# Reading a minibinder's interface with a probable acetyltransferase

The target is a bacterial protein, probable N-acetyltransferase 14, or possibly one domain of it.

Target sequence: MIIRLLNNNENPPMDLLLLADPSVDNVEEYLKRGECYVAEMNHQIVGVYVLLATRPKTMEVVNVAVAENYQGKGIGKLLVMHAVNTAKEKGFKTIEIGTGNSSISQLALYQKCGFRITGIDRDYFIRHYDIEIFENGIQCRDMIRLSQEL

The starting binder has 88 residues: SEEEERTRATGYRILRRILRRRYPRVDDRLSDEDFAALAERAFRLARRRIREEGLPSSALLALIFDFFWDALRRFLEARGISFRFPQS

Computed backbone of the complex, before any changes:
Amino acid sequence: MIIRLLNNNENPPMDLLLLADPSVDNVEEYLKRGECYVAEMNHQIVGVYVLLATRPKTMEVVNVAVAENYQGKGIGKLLVMHAVNTAKEKGFKTIEIGTGNSSISQLALYQKCGFRITGIDRDYFIRHYDIEIFENGIQCRDMIRLSQEL
Amino acid sequence: SEEEERTRATGYRILRRILRRRYPRVDDRLSDEDFAALAERAFRLARRRIREEGLPSSALLALIFDFFWDALRRFLEARGISFRFPQS
Repeated sequence: MIIRLLNNNENPPMDLLLLADPSVDNVEEYLKRGECYVAEMNHQIVGVYVLLATRPKTMEVVNVAVAENYQGKGIGKLLVMHAVNTAKEKGFKTIEIGTGNSSISQLALYQKCGFRITGIDRDYFIRHYDIEIFENGIQCRDMIRLSQEL
Repeated sequence: SEEEERTRATGYRILRRILRRRYPRVDDRLSDEDFAALAERAFRLARRRIREEGLPSSALLALIFDFFWDALRRFLEARGISFRFPQS
């Protein structure tokens, strides 16, 4: 498996990006400003992440996804670790990621990759959404912000 | 075309998965027939938009998503449910 920057003449893997973030406006915006990396296996894109510089010396992982039939094989961890190393190689001091309080697997994954919880925007999803969201039998209420010093 | 049909199938599968995983209370209100009707409308509108505006075929999936969320919002509003797709 190879993780590489998306070539300028390639279409972004919109199916993966929209799986992680179904907001087309958000995805199109950070694709314009950020760097899209893809995981390739047997000439097929099986994973993606997008990095965006959000402040001086701070990089954010704004999207990460693994193709459905490749989930549960550790590819998500490889992608997140690759993102951490990429931000470090580019001279950034901090890398950040956010997820909902109900996203238990993502919280576990990011902490295993060296991220620590550094902030909680309580009721973020309540303020921005008209309908209740549930994951893992848990109401999604809070945006959990995690970061890692590089 | 075959490419368009693959994109249609991919879009339908992903949209249904998102509803089941993230919006189960919305998904519970959609029969398979209701979902198919909304997704089919979104597909037709997306194809029309590509043709009328001269957009590349690679825009099809994103347009299916945009039109689907709008159609779902209208469907739920007609049933007294306020729904706005969140921006993150």

The site combines a hydrophobic patch (target Met14, Leu18, Leu19, Pro22 and Val24), nearby acidic residues, and a loop that includes target Tyr129 through Phe134. The binder meets it with its first, second and fourth helices and its tail.

Every structure and binding outcome here is computed, and none is measured. All substitutions are in the binder, and each mutant is built on, and compared with, the best design so far.

## Mutant 1

Problem: Serine 58 grazes target Asn11, and serine 88 hydrogen-bonds to target Asn26. What follows from changing serine 58 to leucine and serine 88 to alanine?

Solution: The pair is expected to hurt binding, and the binder can no longer be placed reliably. Both substitutions remove a hydroxyl, but either could be responsible.

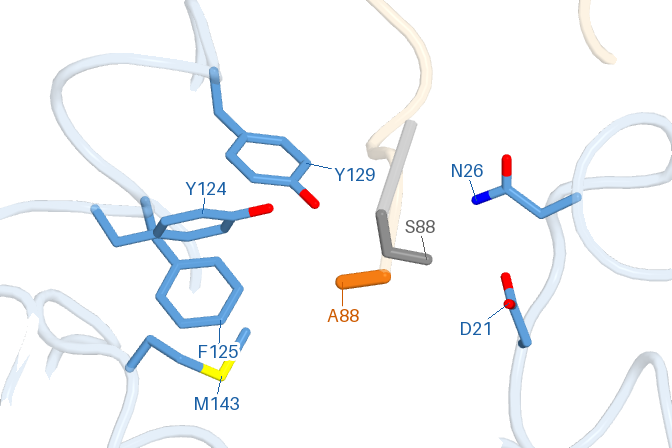
Serine 88 to alanine near target Asn26 and Tyr129, with the old side chain gray, the new one orange and target residues blue. Here and below, any dashes link polar atoms that lie close in one sampled model; some don't hold up in repeat predictions, and the text doesn't count them.

## Mutant 2

Problem: Isoleucine 18, in the first helix, rests against target Pro22. How does isoleucine 18 to serine fare?

Solution: It scores far below the starting design in the prediction, with no trustworthy binding mode. A small polar residue probably cannot supply the hydrophobic bulk needed here, whether against the target or within the binder.

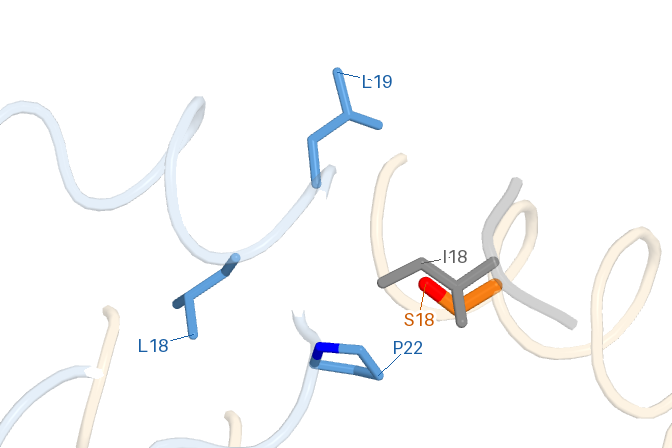
Isoleucine 18 to serine near target Leu18, Leu19 and Pro22.

## Mutant 3

Problem: Arginine 22 hydrogen-bonds to the backbone of target Leu19 and Ala20, and alanine 62 touches target Val24. What about arginine 22 to serine with alanine 62 to isoleucine?

Solution: Predicted binding is about the same, so neither is kept. Ser22 bonds backbone to backbone with target Phe134, and Ile62 also reaches target Met14. Binder Arg21 takes over the bond to Leu19, which may compensate, while binder Phe65 leaves target Pro22.

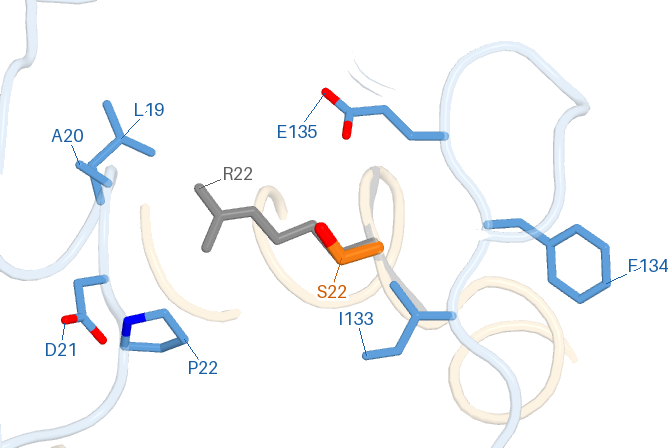
Arginine 22 to serine near target Leu19, Ala20 and Phe134.

## Mutant 4

Problem: In the tail, serine 82 hydrogen-bonds to target Asp130, and glutamine 87 skims target Ser23, Asp25 and Asn26. What do serine 82 to lysine and glutamine 87 to glycine do?

Solution: Together they are predicted to boost binding, and both are carried forward. Lys82 lies against Asp130, as binder Arg84 now does, while Gly87 remains peripheral. Positive charge near an acid, or a more flexible tail, could explain the gain.

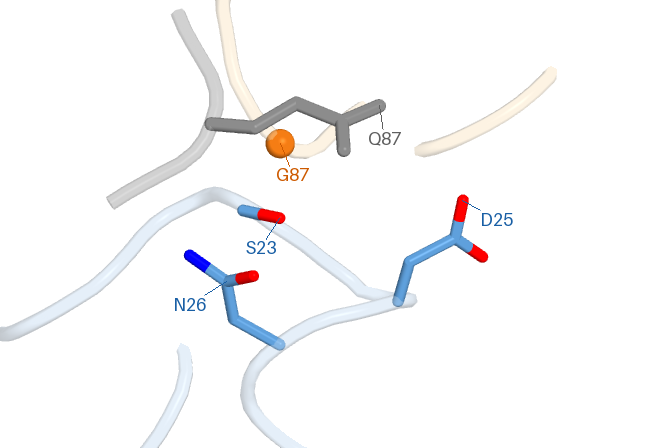
Glutamine 87 to glycine near target Ser23, Asp25 and Asn26.

## Mutant 5

Problem: Arginine 21 only brushes target Phe134 and Glu135, and serine 88 now just grazes target Ser23 and Asp25. Does it matter if we change arginine 21 to glutamine and serine 88 to asparagine?

Solution: This mutant is expected to help binding and becomes the best design so far. Both new residues stay marginal, while binder Ile18 slips off target Pro22 and binder Tyr23 off target Tyr129. The contacts do not explain the improvement.

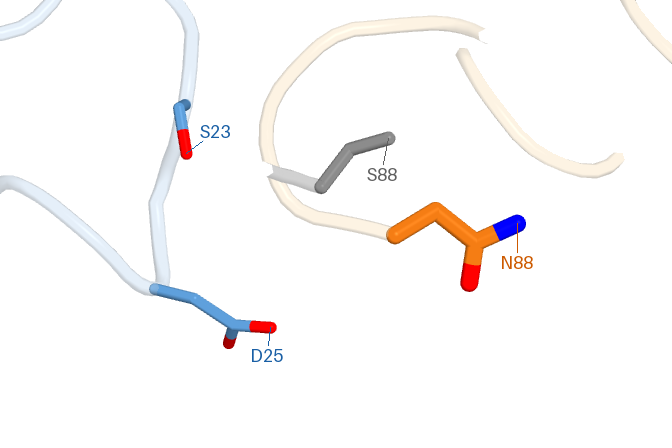
Serine 88 to asparagine near target Ser23 and Asp25.

## Mutant 6

Problem: Arginine 13 forms a salt bridge with target Glu68, and lysine 82 leans on target Asp130. What comes of arginine 13 to alanine with lysine 82 to arginine?

Solution: The pair is predicted to be harmless but no better, and is set aside. Ala13 makes no lasting contact, while Arg82 gains a salt bridge to Asp130. One charge pair may offset the other, or neither may matter much.

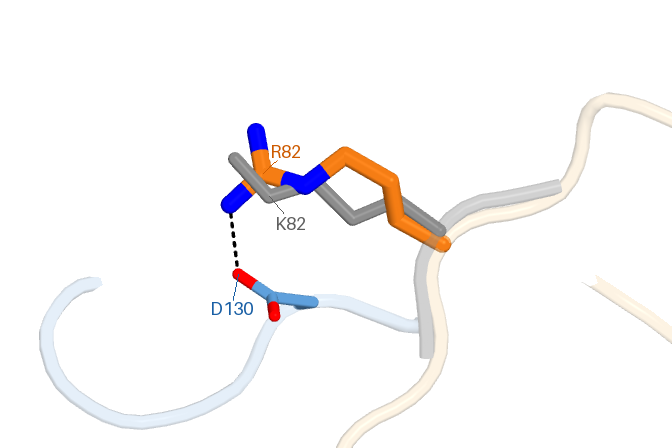
Lysine 82 to arginine beside target Asp130.

## Mutant 7

Problem: Phenylalanine 83 sits against target Ile131, and arginine 84 against target Asp130. How does the tail take phenylalanine 83 to leucine and arginine 84 to methionine?

Solution: Predicted binding falls sharply, and the binder's position becomes uncertain. Losing an aromatic ring and a positive charge together may loosen the tail from the target loop, though their shares cannot be separated.

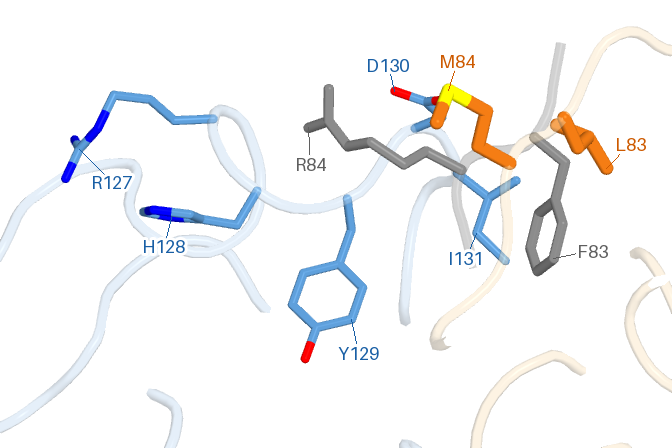
Phenylalanine 83 to leucine and arginine 84 to methionine near target Tyr129, Asp130 and Ile131.

## Mutant 8

Problem: Aspartate 66, in the fourth helix, touches target Val24 and lies close to the similarly charged target Asp25. What does aspartate 66 to arginine do?

Solution: It is predicted to be helpful and is carried forward. Arg66 keeps the Val24 contact and forms salt bridges with target Asp25 and Glu28, although binder Ala62 eases off Val24. Replacing repulsion with attraction is the likely reason, and this time a lone substitution earns the credit.

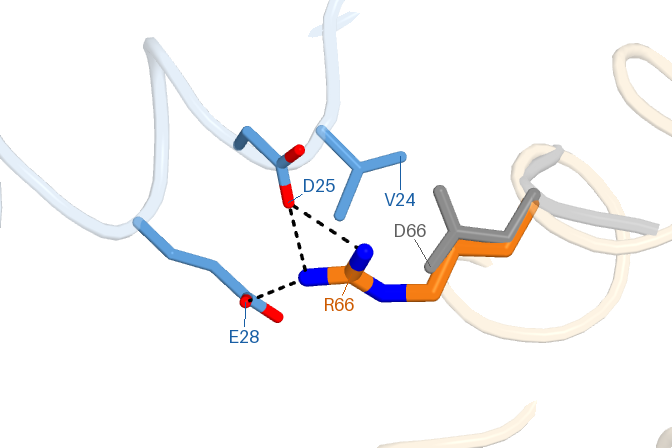
Aspartate 66 to arginine near target Val24, Asp25 and Glu28.

## Mutant 9

Problem: Alanine 62 skirts target Met14, Leu18, Val24 and Glu28. Tryptophan 69 lies on target Pro22 and hydrogen-bonds to its backbone. What about alanine 62 to threonine with tryptophan 69 to tyrosine?

Solution: The combination is predicted to diminish binding and is dropped. Thr62 remains marginal and Tyr69 keeps both interactions, but binder Phe65 loses Pro22. Packing around that proline may have loosened.

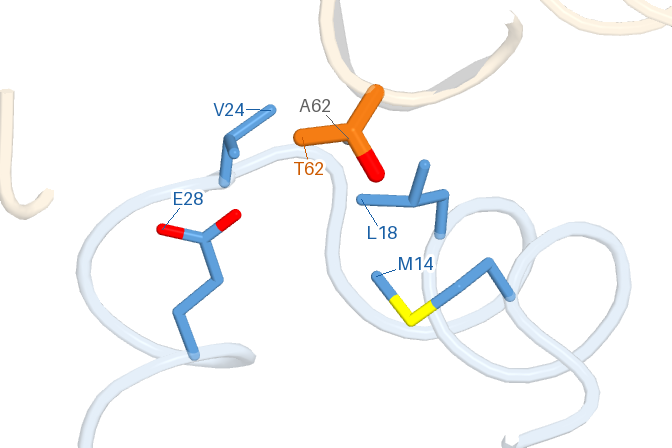
Alanine 62 to threonine near target Met14, Leu18, Val24 and Glu28.

## Mutant 10

Problem: Isoleucine 14 fits against target Asp15 and Leu19, while glutamine 21 brushes target Phe134 and Glu135. Where do isoleucine 14 to valine and glutamine 21 to arginine lead?

Solution: In the prediction, the mutant scores below the best design so far. Val14 keeps only Leu19, and Arg21 stays peripheral. Binder Thr10 and Ile18 move onto Asp15 and Leu19 respectively, while binder Ser58 loses its hold on target Asn11. The shorter valine may be shifting the fit.

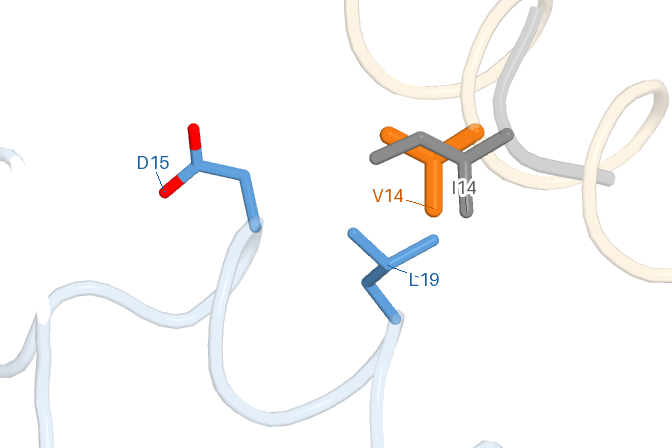
Isoleucine 14 to valine near target Asp15 and Leu19.

## Mutant 11

Problem: Glutamate 2, at the start of the first helix, has no persistent contact with the target. What is the effect of glutamate 2 to alanine?

Solution: Predicted binding hardly moves, and the substitution is not kept. Ala2 is equally uninvolved, as one would expect so far from the site.

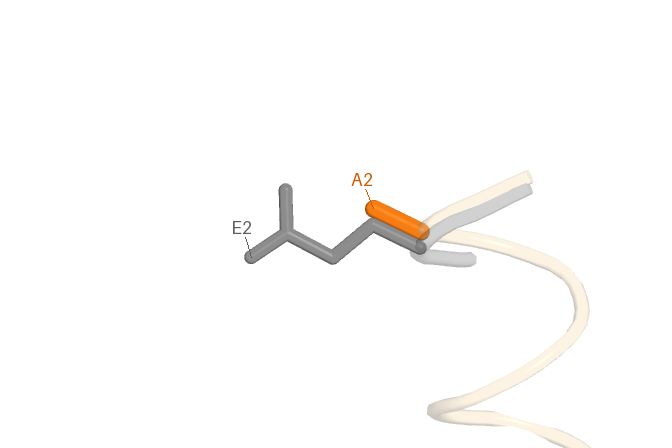
Glutamate 2 to alanine, with no target residue close enough to draw.

## Mutant 12

Problem: Alanine 62 borders the hydrophobic patch, and phenylalanine 65 covers target Leu18, Pro22 and Val24. What happens with alanine 62 to proline and phenylalanine 65 to histidine?

Solution: The pair is expected to hurt binding badly. Pro62 touches target Met14, but His65 retains only Leu18. Binder Ile14 loses target Leu19, and binder Leu61 loses Leu18. Proline probably distorts the helix, and the more polar histidine may cover the patch poorly.

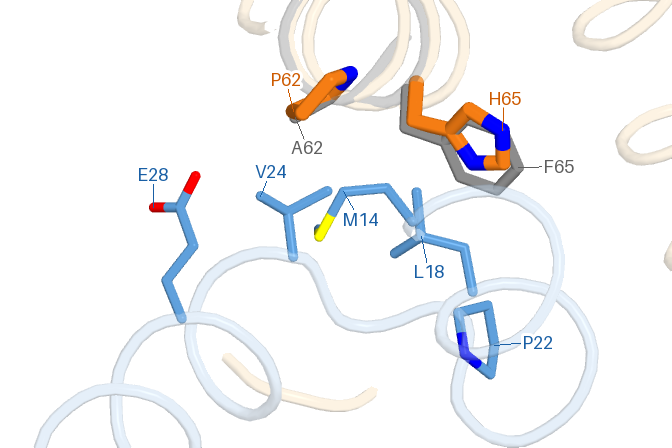
Alanine 62 to proline and phenylalanine 65 to histidine near target Met14, Leu18, Pro22 and Val24.

## Mutant 13

Problem: Tryptophan 69 contacts both the ring and the backbone of target Pro22. How does tryptophan 69 to tyrosine do alone?

Solution: It is predicted to be harmful, which could account for mutant 9. Tyr69 again preserves both interactions, yet binder Phe65 leaves Pro22 and binder Ser58 loses its hydrogen bond to target Asn11. The larger indole ring may seat the helix better.

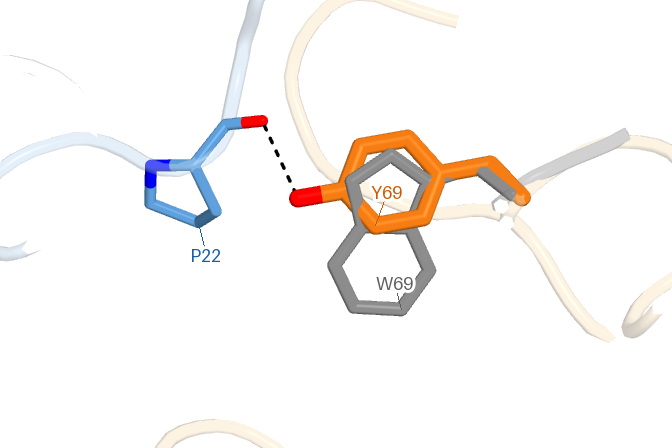
Tryptophan 69 to tyrosine beside target Pro22.

## Mutant 14

Problem: Proline 24, in the second helix, meets target Phe134, and glycine 87 grazes target Asp25. What should we expect from proline 24 to phenylalanine with glycine 87 to arginine?

Solution: Together they are predicted to diminish binding. Phe24 still meets Phe134 and Arg87 forms a salt bridge with Asp25, but binder Ser58 leaves target Asn11 and binder Lys82 leaves target Asp130. Replacing proline and glycine may change local backbone shape at a cost the new bridge does not repay.

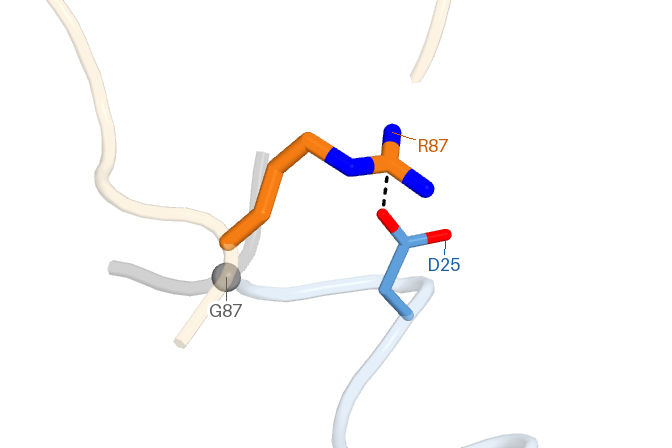
Glycine 87 to arginine beside target Asp25.

## Mutant 15

Problem: Glutamine 21 lies at the fringe of target Phe134 and Glu135. What does glutamine 21 to arginine do by itself?

Solution: The reversal is predicted to be neutral, so glutamine stays. Arg21 makes the same faint contacts. This suggests that Val14 caused the decline in mutant 10, and hints that Asn88 mattered more in mutant 5.

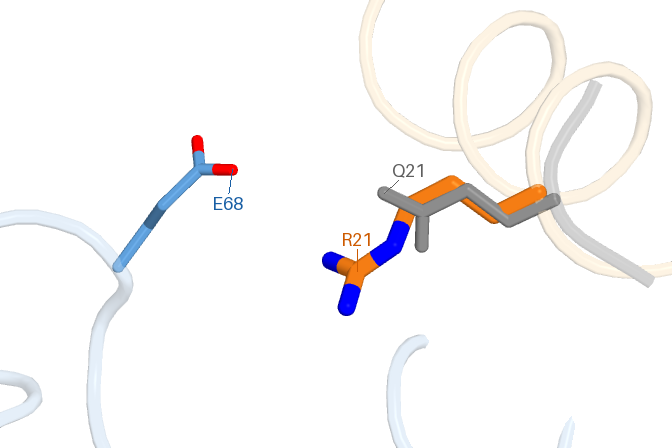
Glutamine 21 to arginine near target Glu68.

## Mutant 16

Problem: Arginine 13 pairs with target Glu68, and proline 86 nestles against target His128 and Tyr129. How do arginine 13 to leucine and proline 86 to phenylalanine fare?

Solution: They are expected to hurt binding. Leu13 loses the salt bridge, Phe86 moves to target Pro22 and Ser23, and binder Ile81 picks up target Ile131. Since mutant 6 tolerated losing that bridge, the rearranged tail is the likelier cause, though this is not isolated.

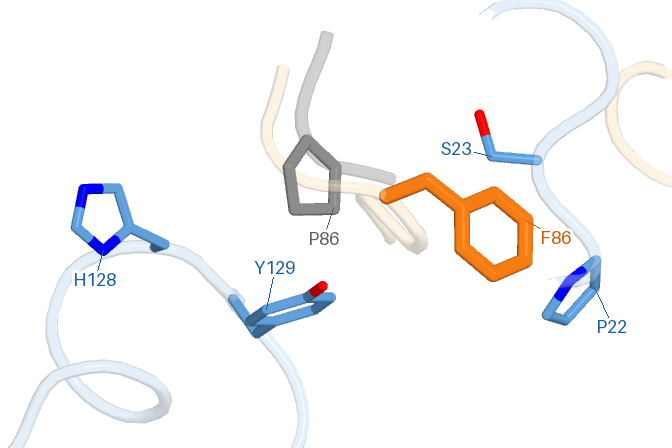
Proline 86 to phenylalanine near target Pro22, Ser23, His128 and Tyr129.

## Mutant 17

Problem: Phenylalanine 65 spans target Leu18, Pro22 and Val24, while asparagine 88 skims target Asp25. What about phenylalanine 65 to proline with asparagine 88 to histidine?

Solution: The predicted complex scores far below the best design so far, and no dependable arrangement emerges. Pro65 is the natural suspect, since it removes the ring and a helical backbone hydrogen bond, but His88 may contribute.

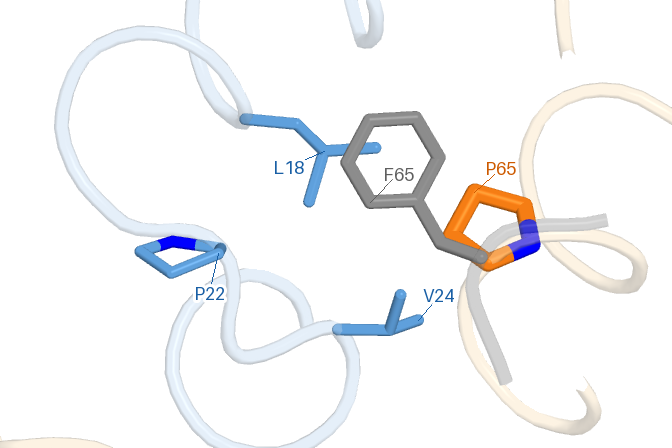
Phenylalanine 65 to proline near target Leu18, Pro22 and Val24.

## Mutant 18

Problem: Alanine 62 lightly touches the hydrophobic patch, and lysine 82 rests on target Asp130. What follows from alanine 62 to serine and lysine 82 to serine?

Solution: Predicted binding is essentially unchanged, and neither is adopted. Ser62 stays marginal, and Ser82 still touches Asp130. Charge at position 82 therefore seems dispensable, which points tentatively to Gly87 in mutant 4.

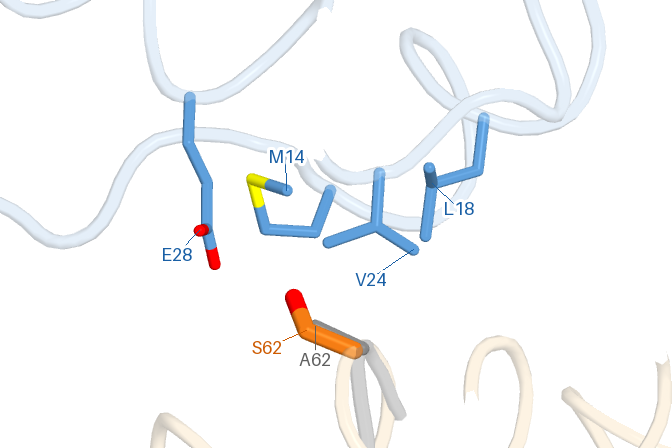
Alanine 62 to serine near target Met14, Leu18, Val24 and Glu28.

## Mutant 19

Problem: Arginine 22 hydrogen-bonds to the backbone of target Leu19 and, through its own backbone, to that of target Phe134. What does arginine 22 to tryptophan do?

Solution: It is predicted to be harmful. Trp22 lies against target Ile133 and Glu135 but makes neither hydrogen bond. Serine kept a Phe134 bond and was tolerated in mutant 3, so the bulky ring may be pushing the backbones out of alignment.

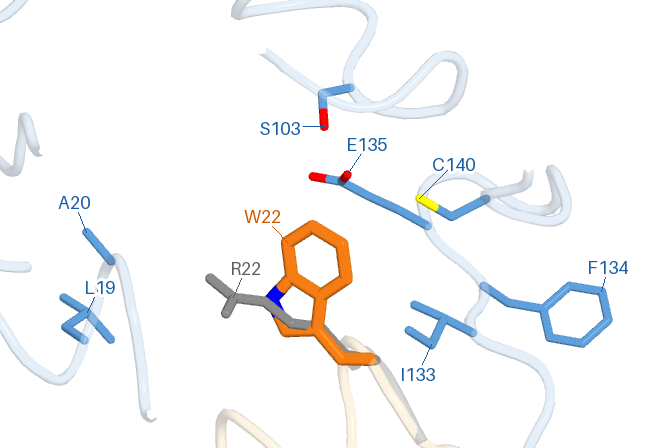
Arginine 22 to tryptophan near target Leu19, Ile133, Phe134 and Glu135.

## The resulting design

The best design overall is mutant 8, which carries arginine 21 to glutamine, aspartate 66 to arginine, serine 82 to lysine, glutamine 87 to glycine and serine 88 to asparagine. Its predicted binding is far better than the starting design's, and its interface is modelled with confidence.

Final sequence: SEEEERTRATGYRILRRILRQRYPRVDDRLSDEDFAALAERAFRLARRRIREEGLPSSALLALIFRFFWDALRRFLEARGIKFRFPGN

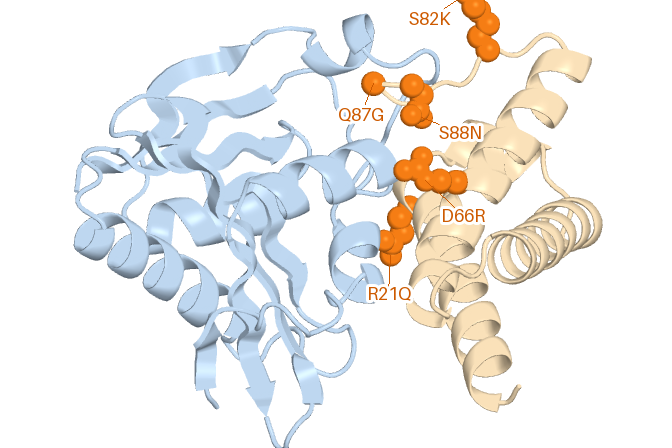
The whole final complex, with the target pale blue, the binder pale orange and side chains that differ from the start as orange spheres.

## What this target wants

The predictions favor substantial hydrophobic side chains over the patch around target Pro22: binder Ile18, Trp69 and probably Ile14 and Phe65, with Leu61 alongside them. At the patch's acidic edge they favor arginine at binder position 66, facing target Asp25 and Glu28.

Along the target loop, they favor a residue at binder position 22 that permits backbone hydrogen bonding. Evidence from paired substitutions also supports keeping the binder's tail of Phe83, Arg84, Pro86 and Gly87. Binder positions 2, 21 and 82 look more permissive, as does 62 for alanine, serine or isoleucine.

The predictions disfavor smaller or more polar residues over the patch, proline in the contacting stretch of the fourth helix, tryptophan at binder position 22, and negative charge facing target Asp25.